Scientist: The site is a mostly helical surface where leucines, methionines and aromatic rings lie among charged and polar groups. How does a binder cover the oily parts without stranding the polar ones away from water? The target is an ArnR1-like winged helix-turn-helix domain-containing protein from the TACK group.

Its sequence is: MTQKRSRLEIYLDVLRAIRKGVNKPTRIMYKTNLSWKPLQEILESMTSQEIIKKIEVNKRKKYVITEKGLNVLRYFEEMMELINIEH

The starting nanobody is: QVQLQESGGGLVAAGGSLRLSCAASGNILTILATGWYRQAPGKERELVASIFVGDRTNYADSVKGRFTISRDNAKNTVYLAMASLKPEDTAVYYCAAVDLLLAVKNRRRGGPVAYWGQGTQVTVSS

The two are predicted to dock like this:
């Protein structure tokens, strides 16, 4: 049996980790079970779309979720609740 | 920011088979679902088949058992395998992809939530 997360599921896993305060790239890798290059692509996409913000603290990169990022998660979670109720 | 390109249409005899492809490019990380729609001359566009994240599928009653939707994530391509084709299947077939970020953007504006391809013609001869 093959278990694969979709690209969307992986994207949302990263965003959820950041919402919970996991803000360092190496910690995000561990929490989301991603290698470096796929994670960098997701973080760059999220940053360019203002879903997260990159900040620098003591010359280290950290990521924080924005209000837009919170709205993306809220909307997705609301949609999934409705689908589950209807099913 | 998502481009969809359909291919695989053409002329085929009744009872024959075709496979349509929908290749996606651009900002595809947040696609929720991809579907095939068709529109025959003088008729409204109708949903034929859809595939969601997690590989759940849905089919119109008129194509159940004859059509199969599938996804190849490595190629960013969704397929519609069409078997036992009938003249009634003659239409322009369109690929559409529902995107989470587009939906969030347009939630309060009532705008589109999907990107569309340009369509591919399928003609089934009697």
């Amino acid at each position: 049996m093959t278990q694969k997360r979709s690209r969307l599921e992986i994207y949302l896993d990263v965003l959820r980790a950041i919402r919970k305060g996991v803000n360092k790239p190496t910690r995000i890798m561990y929490k989301t079970n991603l290698s470096w290059k796929p994670l960098q692509e997701i973080l760059e996409s999220m940053t360019s779309q203002e879903i997260i913000k990159k900040i620098e603290v003591n010359k280290r990169k950290k990521y924080v979720i924005t209000e837009k990022g919170l709205n993306v998660l809220r909307y997705f979670e609301e949609m999934m609740e409705l689908i589950n109720i209807e099913h | 920011q998502v481009q969809l390109q359909e291919s695989g249409g053409g002329l085929v005899a009744a009872g024959g088979s075709l496979r349509l492809s929908c290749a996606a490019s651009g900002n595809i990380l947040t696609i929720l679902a991809t579907g095939w729609y068709r529109q025959a001359p003088g008729k409204e566009r109708e949903l034929v088949a859809s595939i969601f994240v997690g590989d759940r599928t849905n089919y119109a009653d008129s194509v159940k058992g004859r059509f199969t939707i599938s996804r190849d994530n490595a190629k960013n391509t969704v397929y519609l395998a069409m078997a036992s084709l009938k003249p009634e299947d003659t239409a322009v077939y369109y690929c559409a992809a529902v995107d989470l970020l587009l939906a969030v953007k347009n939630r309060r504006r009532g705008g589109p939530v999907a990107y569309w391809g340009q369509g591919t013609q399928v003609t089934v001869s009697s």

Colleague: Every structure and binding effect here comes from computation, not measurement. Numbering runs sequentially along each chain, without an antibody scheme, and each design builds on the best so far, the reference.

Scientist: What does Val113Ile, in the binder's CDR3, do?

Colleague: Predicted binding is about the same. Neither side chain keeps contact with the target, so the extra carbon apparently has nothing to cover. The starting design remains the reference.

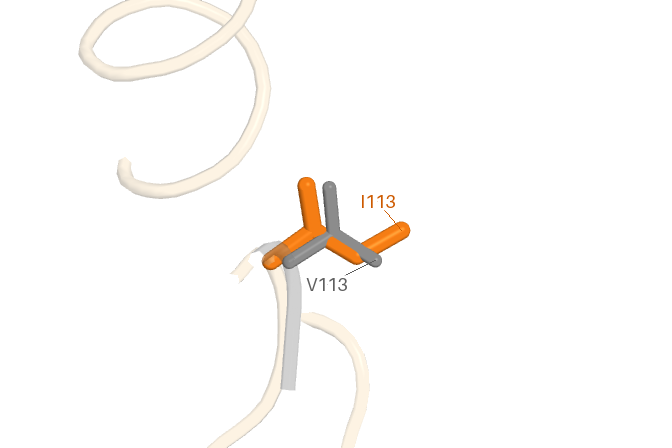
Val113Ile, with no target residue near enough to draw; close-ups show old side chains in gray, new ones in orange and target residues in blue. Here and below, any dashes link polar atoms that lie close in one sampled model; the text goes by what most predictions agree on, which may be fewer bonds.

Scientist: And Leu101Pro, in the same loop?

Colleague: It is predicted to bind worse and is dropped. Leucine rests against target Val72, whereas the proline design cannot be placed reliably. Proline restricts the backbone and lacks an amide hydrogen, so it may distort the loop.

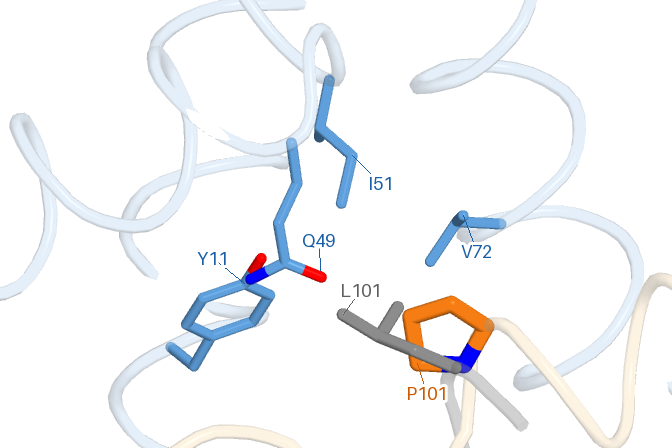
Leu101Pro with target Tyr11, Gln49, Ile51 and Val72.

Scientist: What about Pro112Leu, further along CDR3?

Colleague: The modelled interface improves greatly, making this the reference. Proline has no lasting contact, and leucine only grazes target Tyr75. Elsewhere, binder Val53 gains target Glu9 and Phe76, while binder Leu29 loses target Arg7. The direct contact hardly explains so large a gain; perhaps removing proline lets the loops settle differently.

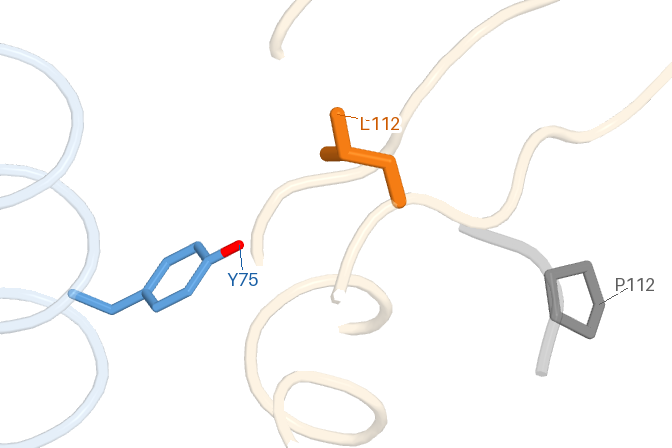
Pro112Leu beside target Tyr75, with the old binder laid onto the new pose.

Scientist: Suppose Val53Phe in CDR2 comes with Val104Tyr in CDR3?

Colleague: Predicted binding is stronger, and both enter the reference. Phe53 keeps valine's contacts with target Leu8, Glu9 and Phe76 and adds Met80. Tyr104 keeps target Val72 and Tyr75 and adds Asn71. The rings plausibly cover more surface, though neither can take the credit alone.

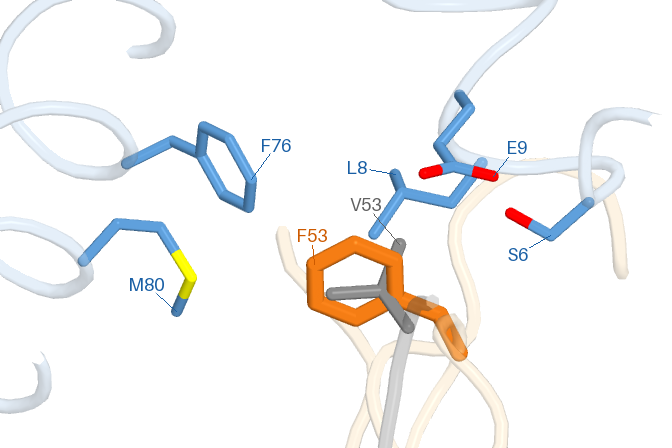
Val53Phe with target Leu8, Glu9, Phe76 and Met80.

Scientist: How does Phe52Ile, in CDR2, fare?

Colleague: Predicted binding hardly moves, so the reference stands. Neither residue steadily touches the target. Binder Phe53 gains target Leu12 and framework Asn73 hydrogen-bonds to the backbone of target Arg5, but binder Leu29 loses target Tyr11.

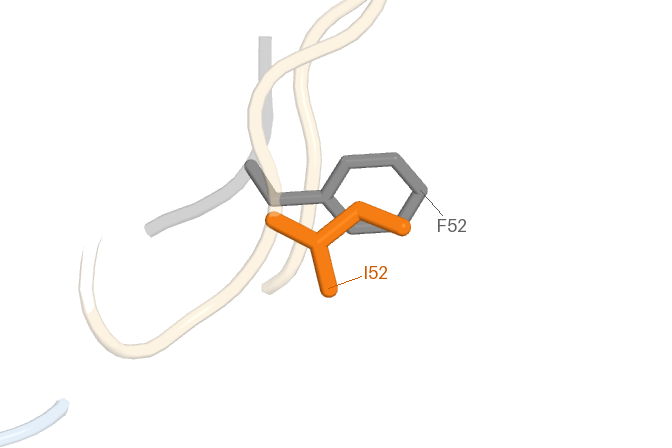
Phe52Ile, with no target residue close enough to show.

Scientist: What of Leu100Val with Leu101Ile, both in CDR3?

Colleague: The modelled interface deteriorates sharply, and both leucines stay. Position 100 keeps target Phe76 but trades Val72 and Tyr75 for Leu8. Position 101 keeps target Gln49 but trades Val72 for Ile51. Both replacements branch next to the backbone, a shape that may fit poorly against the helix carrying target Val72.

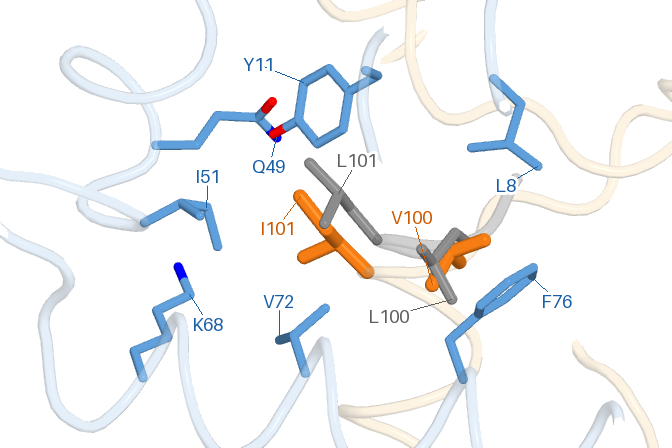
Leu100Val and Leu101Ile with target Leu8, Gln49, Ile51, Val72 and Phe76.

Scientist: And Leu32Ile in CDR1, together with Tyr104Leu?

Colleague: That design is predicted to bind far worse and is discarded. Leu32 spans target Leu8, Phe76 and Met79, while isoleucine holds only Met79. Leu104 meets the same target residues as tyrosine. The thinner CDR1 packing, the missing ring or both could be responsible.

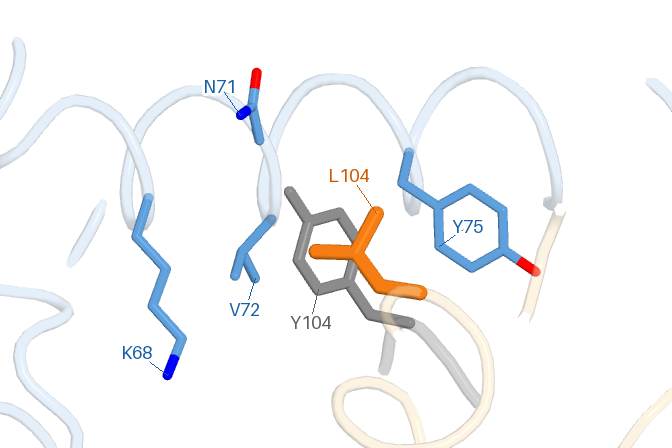
Tyr104Leu with target Asn71, Val72 and Tyr75.

Scientist: What happens with Thr30Asn in CDR1 plus Phe53Val?

Colleague: Predicted binding is essentially level, and the reference holds. Asn30 keeps target Tyr11 but loses Leu8, and binder Leu32 loses target Leu8 and Phe76. Val53 reaches the same partners as phenylalanine, while binder Phe52 gains target Ile83. A ring at 53 therefore seems dispensable, at least in this pairing.

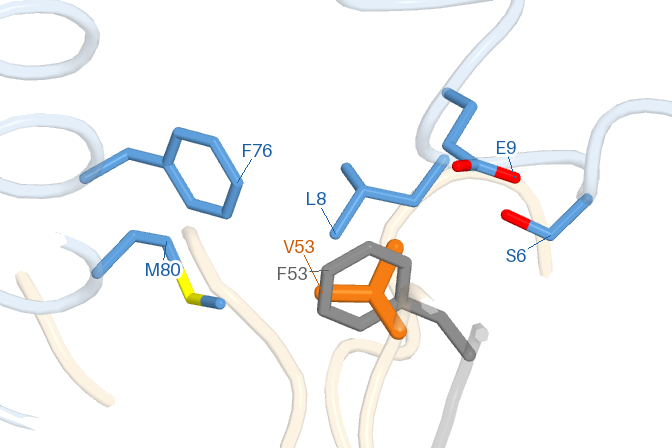
Phe53Val with target Leu8, Glu9, Phe76 and Met80.

Scientist: How about Leu29Val and Thr30Ile, side by side in CDR1?

Colleague: Predicted binding is much weaker, so neither is kept. In the reference, Leu29 lies against target Tyr11 and Ile42, and Thr30 against target Leu8 and Tyr11. The new design has no dependable placement. Valine may fall short or isoleucine may crowd the site, but that is conjecture.

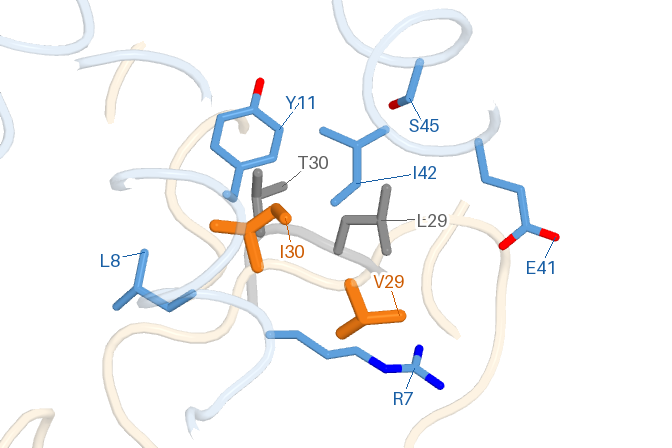
Leu29Val and Thr30Ile with target Leu8, Tyr11 and Ile42.

Scientist: What does Leu100Ile do alongside Arg107Lys, also in CDR3?

Colleague: The pair is predicted to bind far worse and is set aside. Lys107 touches target Tyr75 as arginine does. Ile100 retains target Tyr75 and Phe76 but loses Val72, and binder Phe53 slips off target Phe76. Moving leucine's branch may disturb shared packing, although lysine could contribute too.

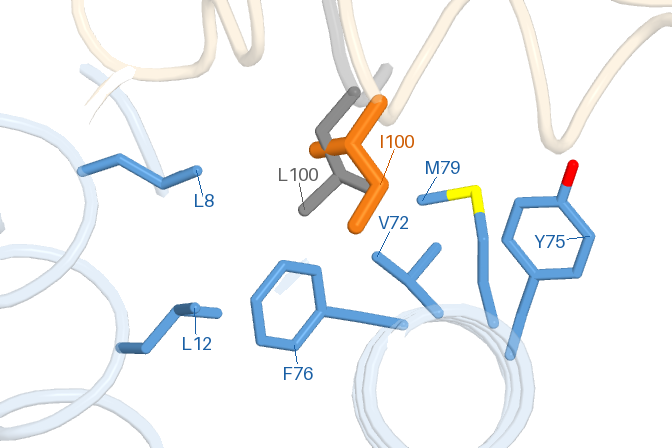
Leu100Ile with target Val72, Tyr75 and Phe76.

Scientist: And Tyr104Met on its own?

Colleague: The modelled interface deteriorates greatly, so tyrosine stays. Methionine still meets target Asn71, Val72 and Tyr75, so the contacts don't explain the loss. A flat, rigid ring may fit that surface better than a flexible chain.

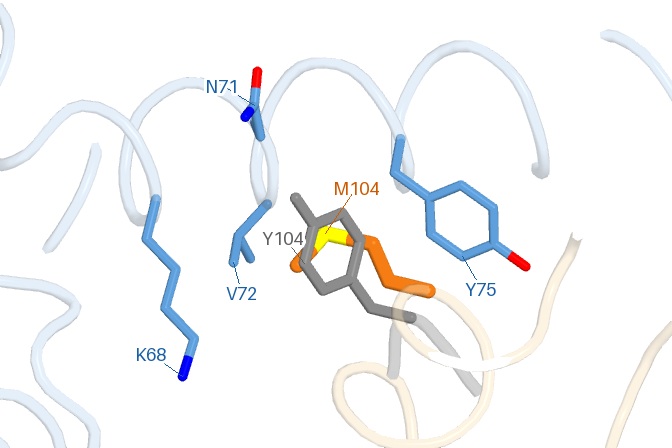
Tyr104Met with target Asn71, Val72 and Tyr75.

Scientist: What if Phe53Val is paired with Tyr104Pro?

Colleague: Predicted binding is far weaker, and the reference is unchanged. No trustworthy pose emerges to compare with the rings' old contacts. Since Val53 is tolerated in another design, suspicion falls on proline, which removes the aromatic ring at 104 and constrains CDR3.

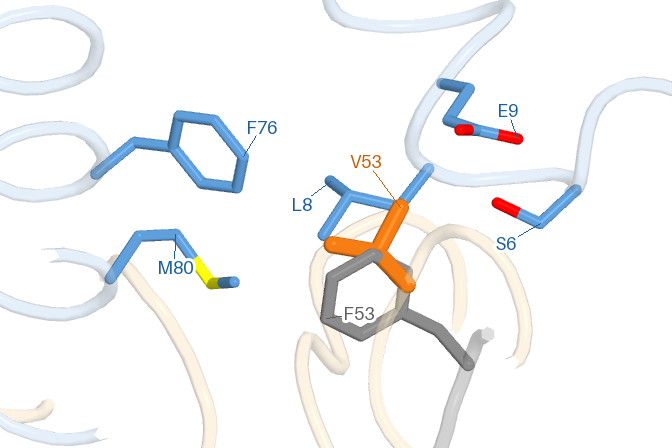
Phe53Val with target Ser6, Leu8, Glu9, Phe76 and Met80.

Scientist: And Leu29Gln with Phe53Glu?

Colleague: This design is predicted to bind much worse and is dropped. Its placement is uncertain, but both mutations put polar groups where hydrophobic ones meet the target. Burying them probably costs favorable interactions with water, and target Glu9 may repel the new glutamate.

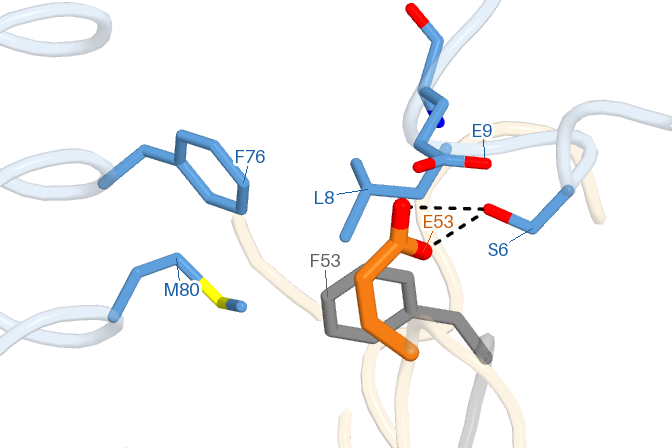
Phe53Glu with target Leu8, Glu9, Phe76 and Met80.

Scientist: What comes of Asn27Asp in CDR1 with Phe53Tyr?

Colleague: The modelled interface improves, and both join the reference. Asn27 only brushes target Gln49, and aspartate makes no steady contact. Tyr53 keeps target Leu8, Glu9 and Phe76 and exchanges Met80 for Leu12, while binder Asn73 gains target Ser6. A ring with a polar tip may suit this mixed patch, but the two mutations' effects aren't separated.

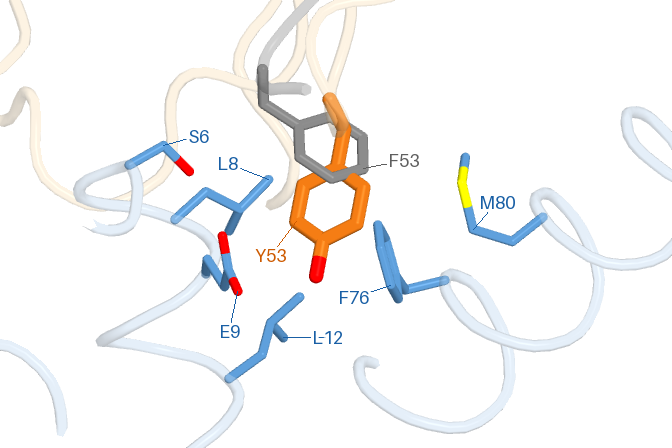
Phe53Tyr with target Leu8, Glu9, Leu12, Phe76 and Met80.

Scientist: How does Leu100Gly compare with that?

Colleague: It is predicted to bind worse, so leucine remains. Glycine loses target Val72 and only skims Tyr75 and Phe76. Binder Tyr53 gains a hydrogen bond to target Asn84 but leaves Leu12 and Phe76. The new bond apparently cannot repay the lost packing.

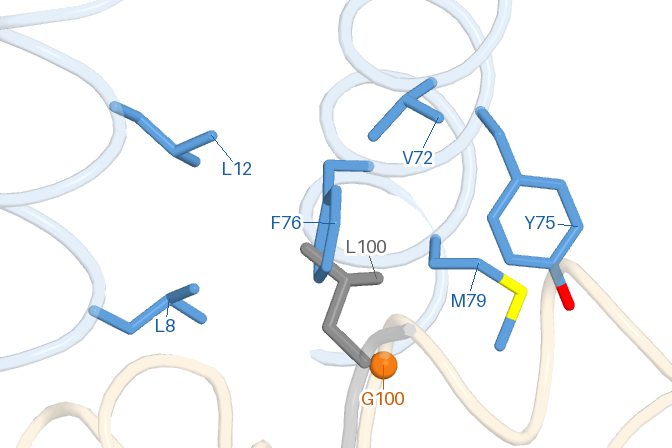
Leu100Gly with target Leu12, Val72, Tyr75 and Phe76.

Scientist: And Leu100Ile with Arg107Gln?

Colleague: Predicted binding is much weaker, and neither is adopted. Gln107 still touches target Tyr75, but Ile100 again loses target Val72, and binder Tyr53 loses target Leu12 and Phe76. The repeated pattern points toward isoleucine, though both designs containing it also lack Arg107.

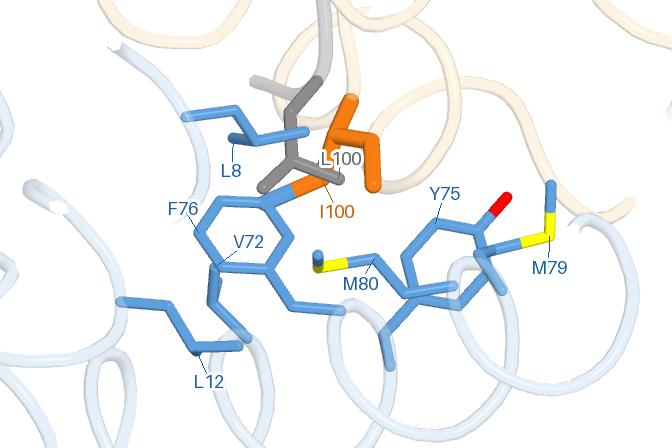
Leu100Ile with target Leu12, Val72, Tyr75 and Phe76.

Scientist: What about Ile28Tyr, in CDR1?

Colleague: There is no clear change in predicted binding, so isoleucine stays. Tyrosine preserves the contact with target Arg7 and adds a hydrogen bond to target Glu41. That bond may merely replace ones made with water.

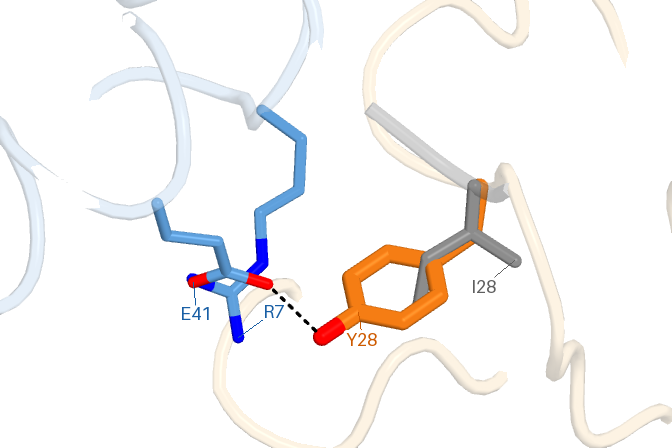
Ile28Tyr with target Arg7 and Glu41.

Scientist: And Tyr104Ser?

Colleague: The modelled interface deteriorates severely, and the mutation is dropped. Serine still touches target Val72 and Tyr75 but no longer reaches Asn71. A hydroxyl on a short side chain seems no substitute for the whole tyrosine.

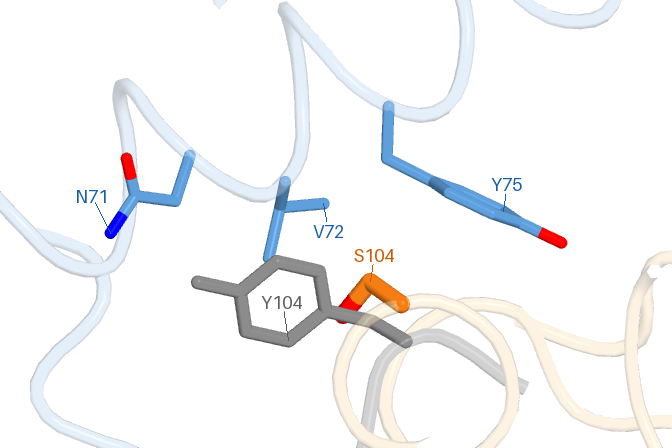
Tyr104Ser with target Asn71, Val72 and Tyr75.

Scientist: Which design is best overall?

Colleague: The one carrying Asn27Asp, Val53Tyr, Val104Tyr and Pro112Leu. It is predicted to bind far better than the start, with a confidently modelled interface.

Its sequence is: QVQLQESGGGLVAAGGSLRLSCAASGDILTILATGWYRQAPGKERELVASIFYGDRTNYADSVKGRFTISRDNAKNTVYLAMASLKPEDTAVYYCAAVDLLLAYKNRRRGGLVAYWGQGTQVTVSS

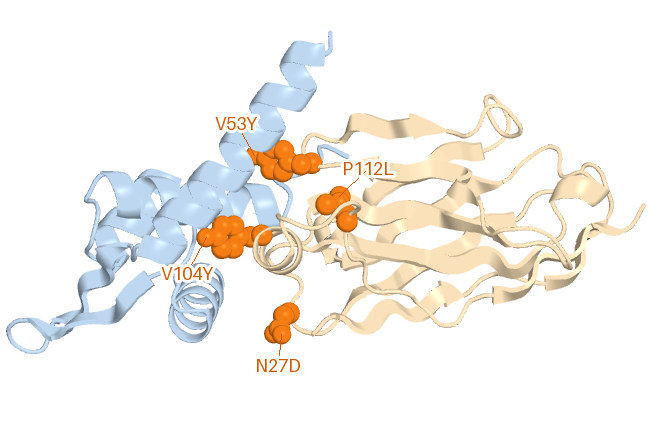
The final complex, with the target pale blue, the binder pale orange and side chains that differ from the start as orange spheres.

Scientist: So what does this target want from a binder?

Colleague: The predictions favor closely fitted hydrophobic packing. In CDR3, that means Leu100 across target Val72, Tyr75 and Phe76, Leu101 beside it, and Tyr104 over target Asn71, Val72 and Tyr75. Leucine is strongly preferred to proline at binder position 112, despite scant contact.

In CDR1, they favor keeping Leu29, Thr30 and Leu32 around target Leu8 and Tyr11, with a backbone hydrogen bond between binder Leu29 and target Leu8. Binder position 53 accepts valine or phenylalanine, and the best design has tyrosine there, together with Asp27.

They disfavor proline at binder position 101, glycine at 100, and methionine or serine at 104. Paired mutations also warn against valine or isoleucine replacing the interface leucines, leucine or proline at 104, and glutamine at 29 with glutamate at 53. Extra hydrogen bonds alone bring no evident predicted gain.